Biochemist: The binder covers a patch of strands and loops on a PilZ domain-containing protein from Sphingomonas.
Target: MPTSVMNVRPQARRKIFQLGELCLGDRSLRVHLLDVSEGGARLHCPTVLSVGTAVTLRWQQENWRAVVVWAGSNKCGVRFIAPLAHSSIEALTAPL
Starting minibinder: SDAFERFPEAFVRAAERILESAETVEELVDLAMYQMEDLIEDFVKENEGESREEVRRMYRFGLRRVREAVRRFEARRRR

Here is the predicted structure of the unmutated complex.
Amino acid sequence: MPTSVMNVRPQARRKIFQLGELCLGDRSLRVHLLDVSEGGARLHCPTVLSVGTAVTLRWQQENWRAVVVWAGSNKCGVRFIAPLAHSSIEALTAPL
Amino acid sequence: SDAFERFPEAFVRAAERILESAETVEELVDLAMYQMEDLIEDFVKENEGESREEVRRMYRFGLRRVREAVRRFEARRRR
């Protein structure tokens, strides 16, 4: 049984460039989505966020609940509470 | 190599998107540097024969484009 079959499940991260909004409590932050998968996204975010912070990522008419899983000085990664719909990923990757 | 030929086009397109979206020079530089480094890493990883010289040329091209993007951004703000 080839072990490579077990690695097919994860969706490849898609490189994107989308302007979005990261909502936390009564604040919102301007962010850019830099890559996306069904399970998470990498963001340019000028504010340093604490790991474990619950957020909502907004893009166009979409709202995705997520948690900060890593953070740097101008970047962070989030994990979506529910996997993104395939149609959302396609919309995020469509040409601008 | 194929990566060396593809990187300039990919980064020029990324820089154009960044110019249209960025609101400050700091945001522009942050996004442009991220995209440059990320694209170079991907092309290096996908190319079995990459050399230090090829990587240096990609960085040189990319940094020149970042400086040009900054000049264009500043020119737009004066209008």
């Amino acid at each position: 049984m080839p072990t490579s079959v077990m690695n097919v499940r994860p969706q490849a991260r898609r490189k994107i460039f989308q302007l979005g909004e990261l909502c936390l409590g009564d604040r919102s932050l301007r962010v850019h989505l830099l890559d996306v998968s069904e399970g998470g996204a990498r963001l340019h975010c000028p504010t340093v966020l604490s790991v474990g912070t619950a957020v909502t990522l907004r893009w166009q008419q979409e709202n995705w609940r997520a948690v900060v899983v890593w953070a740097g000085s101008n970047k962070c990664g989030v994990r979506f509470i529910a996997p993104l719909a395939h149609s959302s990923i396609e919309a995020l990757t469509a040409p601008l | 190599s194929d990566a060396f030929e593809r990187f300039p086009e990919a980064f020029v397109r990324a820089a154009e998107r960044i110019l249209e979206s960025a609101e400050t020079v700091e945001e522009l530089v942050d996004l442009a540097m991220y995209q440059m480094e990320d694209l170079i890493e991907d092309f290096v990883k996908e190319n079995e024969g990459e050399s230090r010289e090829e990587v240096r040329r990609m960085y040189r091209f990319g940094l020149r484009r970042v400086r040009e993007a900054v000049r264009r951004f500043e020119a737009r703000r004066r209008r």

Structural biologist: That patch mixes aromatic and basic side chains, and the binder's first two helices lie across it. Every structure and binding effect here is predicted, not measured.

Biochemist: The first mutant combines p.Arg17Asn, p.Tyr34Ile and p.Arg65Pro. Binder Arg17 touches target Phe17 and Leu96; Tyr34 meets target Leu34, Arg42 and Lys75; Arg65 has no partner. True or false: predicted binding hardly changes.

Structural biologist: False; it improves, making this the current lead. Asn17 keeps target Phe17, Ile34 rests on target Leu34, His44 and Lys75, and binder Asp38 now pairs with target Arg42. Removing tyrosine may free that arginine, but no swap is isolated.

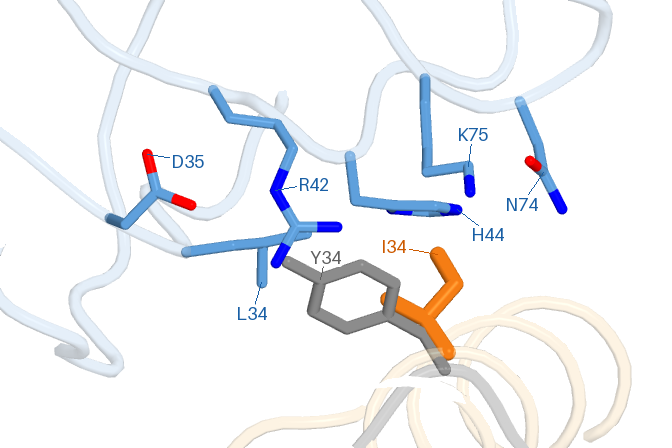
p.Tyr34Ile near target Leu34, Arg42, His44 and Lys75, with the old side chain gray, the new orange and target residues blue. Here and below, any dashes link polar atoms that lie close in one sampled model; the text counts only contacts that most of the models share.

Biochemist: Binder Ala14 makes no contact, Ser21 hydrogen-bonds to target Arg30 and His32, and Asp30 to target His44. Do p.Ala14Leu, p.Ser21Thr and p.Asp30Gln give a stronger predicted partner?

Structural biologist: No, a far weaker one. Thr21 loses the bond to target His32, while Gln30 keeps its bond to target His44 but packs against it less. Both sites may prefer shorter or slimmer residues.

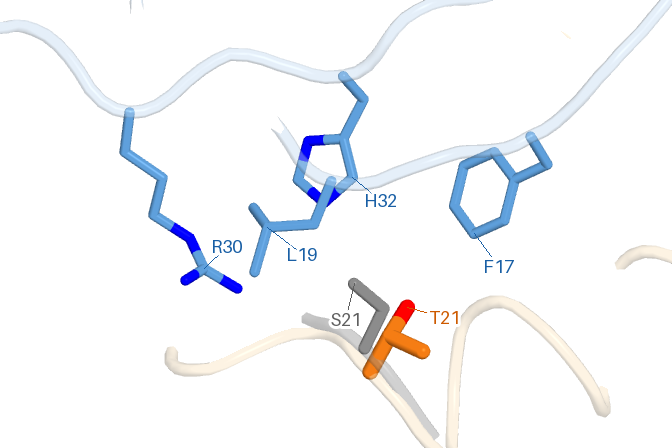
p.Ser21Thr near target Phe17, Arg30 and His32.

Biochemist: Take just p.Ser21Thr and p.Asp30Gln, at those same histidine contacts. Would dropping this mutant mean missing a better binder?

Structural biologist: No, predicted binding falls steeply, with no reliable placement on the target. The pair is damaging even without p.Ala14Leu.

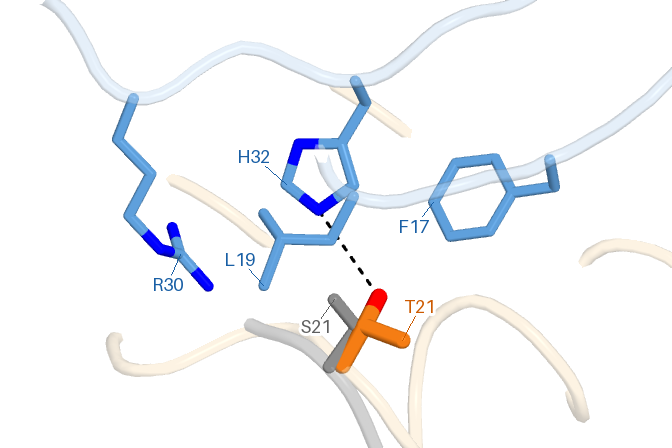
p.Ser21Thr beside target Phe17, Leu19, Arg30 and His32.

Biochemist: How does that pair rank with p.Glu20Arg added, at a position with no steady contact?

Structural biologist: Far below the current lead in predicted binding. Arg20 grazes target Leu96, and binder Glu27 stops packing against target Arg30. Both histidine bonds survive, so lost hydrogen bonds cannot be the whole explanation.

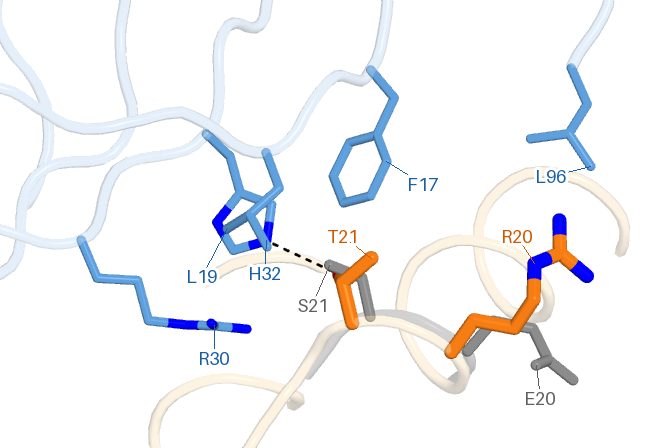
p.Ser21Thr and p.Glu20Arg near target Phe17, Arg30, His32 and Leu96.

Biochemist: Now p.Ala15Leu and p.Val29Arg, both at noncontacting positions, join p.Asp30Gln beside target His44 and Asn74. True or false: predicted binding barely moves.

Structural biologist: False; it deteriorates sharply, and the binder's placement is uncertain. Ser21 is intact, so suspicion falls on removing Asp30's charge from a basic surface, though the other swaps could contribute.

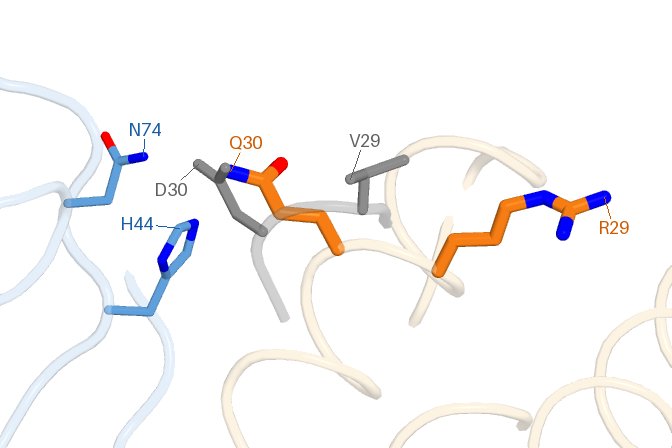
p.Asp30Gln and p.Val29Arg near target His44 and Asn74.

Biochemist: Binder Asn17 rests on target Phe17, Gln35 brushes it, and Glu37 brushes target Lys75. Do p.Asn17Asp, p.Gln35Met and p.Glu37Asp strengthen predicted binding?

Structural biologist: No, they weaken it. The binder shifts: Met35 gains target Phe17, but Asp17 and Ser21 lose it, and Asp37 touches nothing. A carboxylate probably suits that ring poorly.

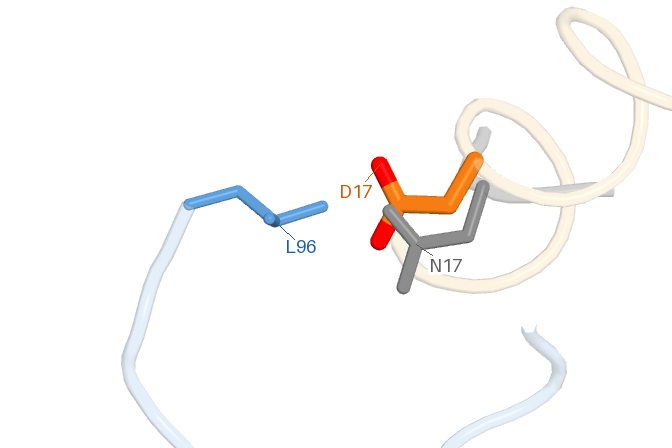
p.Asn17Asp near target Leu96, with the old binder laid onto the new pose.

Biochemist: Binder Leu31 nestles among target Phe17, His32 and His44, and Asn17 shares that phenylalanine. Would skipping p.Asn17Ile with p.Leu31Ser forfeit a better binder?

Structural biologist: No, predicted binding is much worse, and no convincing complex emerges. Small, polar serine would plausibly leave a gap among three rings, although Ile17 may share the blame.

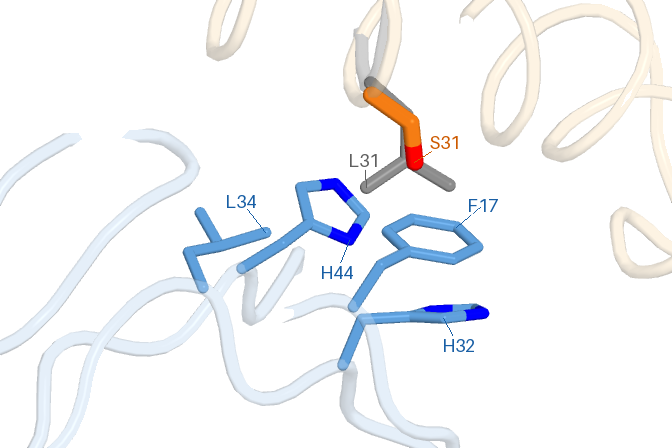
p.Leu31Ser among target Phe17, His32, Leu34 and His44, with the mutant laid onto the earlier pose.

Biochemist: Where does p.Ala14Leu with p.Glu23Ala rank? Binder Ala14 has no partner, while Glu23, in a loop, salt-bridges target Arg30.

Structural biologist: Level with the current lead in the predictions, so neither is kept. Ala23 only skims the arginine. That bridge seems dispensable, perhaps because binder Glu27 also pairs with target Arg30.

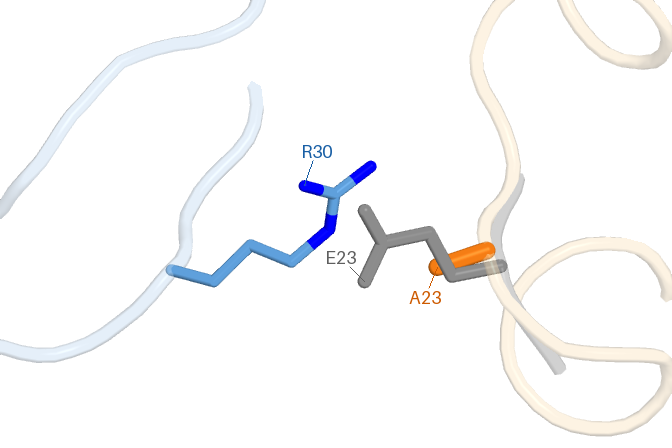
p.Glu23Ala beside target Arg30.

Biochemist: p.Pro8Gln and p.Ala10Asp replace first-helix residues that don't contact the target. True or false: predicted binding stays much the same.

Structural biologist: False; it improves, and this becomes the current lead. Neither new residue reaches the target, so contacts don't explain it. Replacing proline might steady the helix.

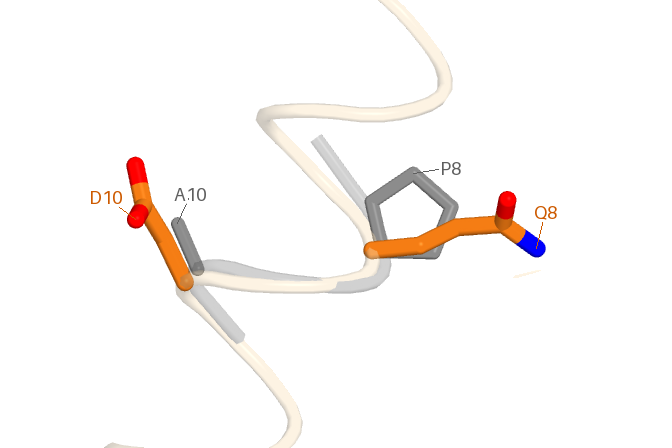
p.Pro8Gln and p.Ala10Asp, with no target residue close enough to draw.

Biochemist: Do p.Glu20Arg, p.Phe61Ala and p.Arg78Ala make a stronger partner? None of the old residues steadily touches the target.

Structural biologist: Yes, a stronger predicted partner, and all three carry into the current lead. Position 20 in the first helix and both third-helix alanines remain without contacts, leaving the gain unexplained.

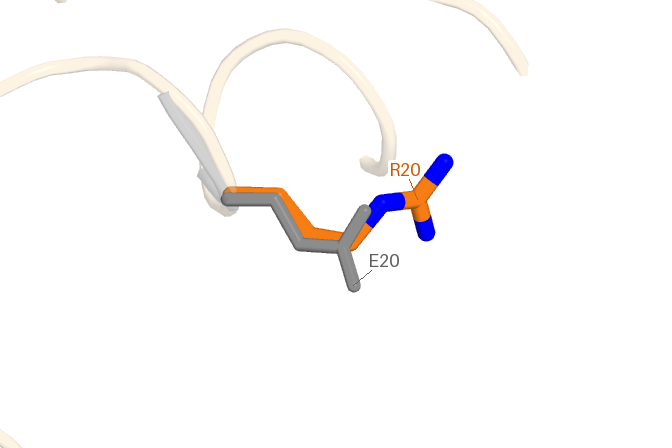
p.Glu20Arg, with no target residue near enough to show.

Biochemist: On this background, p.Ser21Thr and p.Asp30Gln alter the histidine contacts, while p.Gln35Leu replaces a residue grazing target Phe17. Would omitting this mutant cost us a better binder?

Structural biologist: No, expected binding drops heavily. Leu35 gains target Phe17, but the binder shifts, Thr21 trades that ring for target Leu19, and Gln30 loses target Asn74. Binder Arg13 also approaches target Arg14, probably a repulsive encounter.

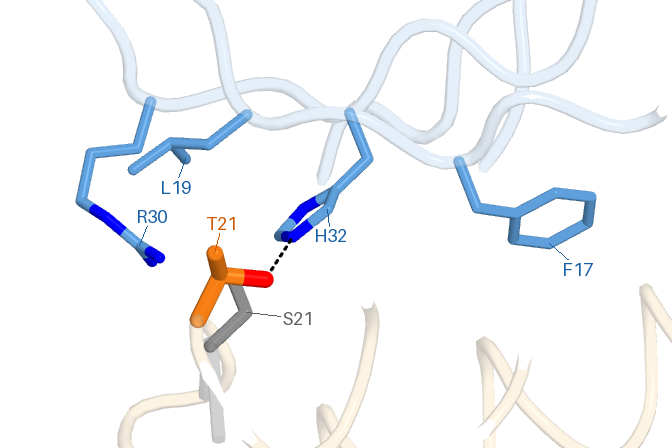
p.Ser21Thr near target Phe17, Leu19, Arg30 and His32.

Biochemist: How do those two swaps facing the histidines rank alongside p.Val29Arg, at a noncontacting position?

Structural biologist: Far below the current lead in modelled binding. Arg29 finds no partner and Thr21 keeps its hydrogen bonds. Gln30 again bonds to target His44 without packing against it, hinting that fit matters there.

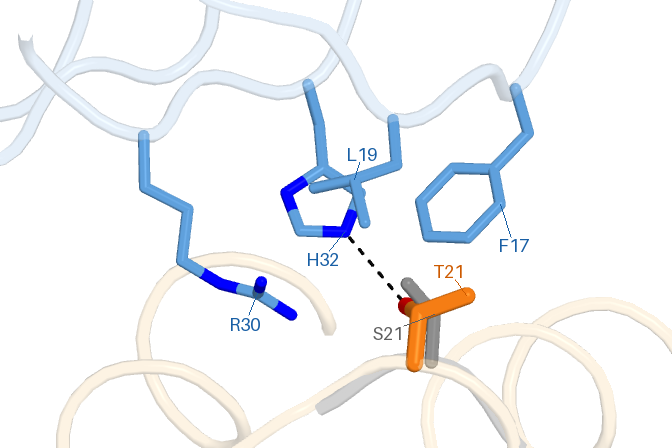
p.Ser21Thr facing target Phe17, Arg30 and His32.

Biochemist: Binder Ile18 leans on target Phe17, Leu31 sits among the three rings, and Glu37 now salt-bridges target Lys75. True or false: p.Ile18Thr, p.Leu31Phe and p.Glu37Asn leave predicted binding nearly unchanged.

Structural biologist: False; it deteriorates greatly, with no dependable binding position. Phenylalanine may crowd a site where serine seemed too small, but the other swaps also remove hydrophobic bulk and a charge.

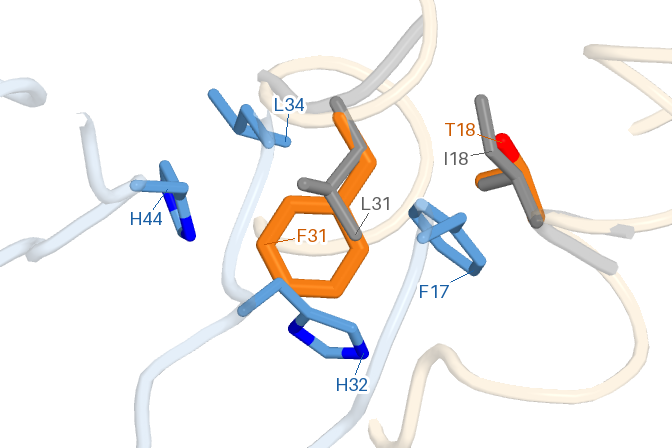
p.Leu31Phe and p.Ile18Thr near target Phe17, His32 and His44, with the mutant laid onto the earlier pose.

Biochemist: Do p.Ser21Thr and p.Asp30Gln by themselves, opposite target His32 and His44, make the current lead a stronger partner?

Structural biologist: No, a far weaker predicted one, again without a settled placement. The improved background doesn't rescue the pair, and their separate effects remain unknown.

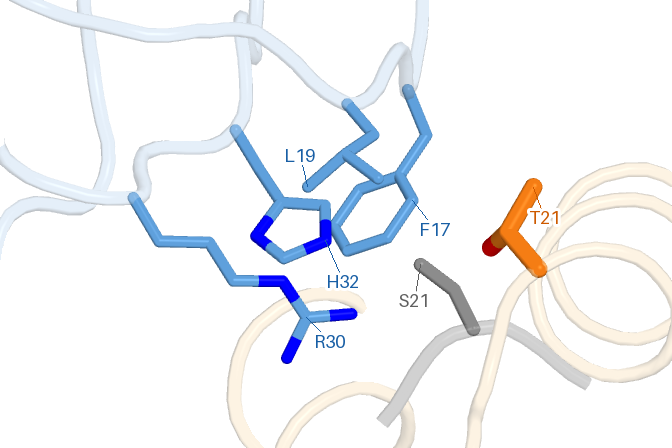
p.Ser21Thr alongside target Phe17, Arg30 and His32.

Biochemist: Binder Glu27 pairs with target Arg30, Ile34 rests on target Leu34, His44 and Lys75, and Asp42 pairs with target Lys15. Would discarding p.Glu27Thr, p.Ile34Glu and p.Asp42Lys mean overlooking a better binder?

Structural biologist: No, predicted binding declines sharply. Glu34 bridges to target Arg42 and Lys75, but Thr27 and Lys42 lose their bridges, and binder Asn17 and Ser21 leave target Phe17. The new charge pairs apparently cannot repay those losses.

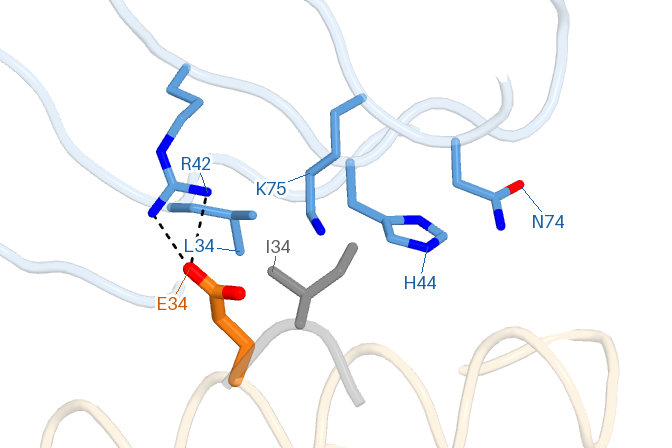
p.Ile34Glu near target Leu34, Arg42, His44 and Lys75.

Biochemist: How does p.Glu9Arg with p.Ala14Leu rank? Both old residues sit in the first helix without target partners.

Structural biologist: Level with the current lead in predicted binding, so it stays unchanged. Neither replacement contacts the target, which fits that result.

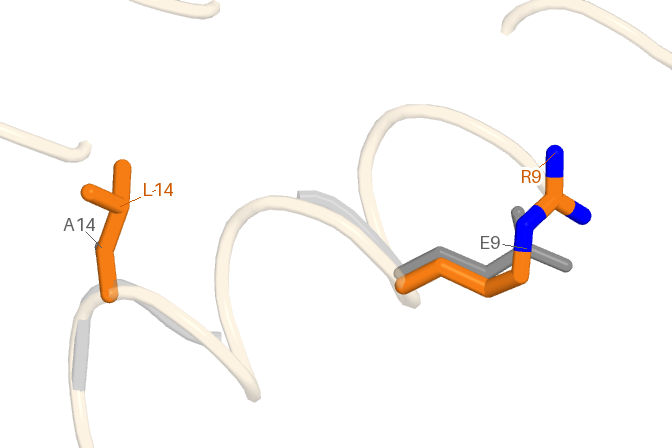
p.Glu9Arg and p.Ala14Leu, with no target residue within drawing range.

Biochemist: Which design comes out best overall?

Structural biologist: The one carrying p.Pro8Gln, p.Ala10Asp, p.Arg17Asn, p.Glu20Arg, p.Tyr34Ile, p.Phe61Ala, p.Arg65Pro and p.Arg78Ala. Its interface is confidently modelled, and predicted binding far exceeds the start's.
Final sequence: SDAFERFQEDFVRAAENILRSAETVEELVDLAMIQMEDLIEDFVKENEGESREEVRRMYRAGLRPVREAVRRFEARRAR

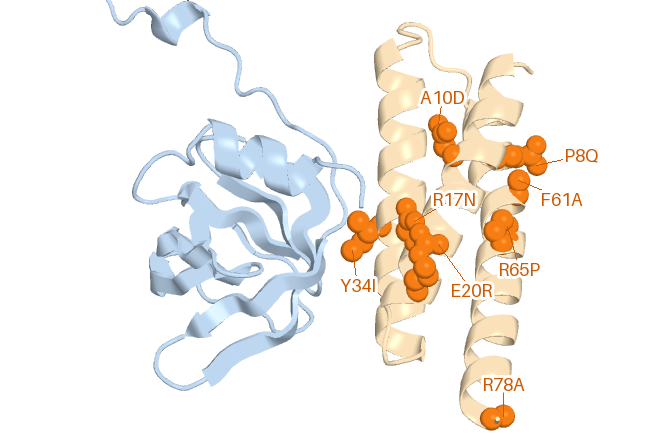
The final complex, target pale blue and binder pale orange, with side chains that differ from the start as orange spheres.

Biochemist: So what does this target want from a binder?

Structural biologist: The predictions favor a snug hydrophobic center: binder Leu31 among target Phe17, His32 and His44, Ile34 against target Leu34, and Ile18 and neutral Asn17 on target Phe17. Beside it, they favor short polar side chains, with binder Ser21 bonding to target His32 and Asp30 to target His44.

Acidic residues complete the interface: binder Glu27, Glu37, Asp38 and Asp42 meet target Arg30, Lys75, Arg42 and Lys15 respectively, while binder Glu23 looks optional. Changes away from the interface can also help, for unclear reasons.

The clearest thing to avoid is Thr21 combined with Gln30. More tentatively, since those swaps came in groups, the predictions discourage resizing Leu31, putting acids at binder positions 17 or 34, and stripping the second helix of its negative charges.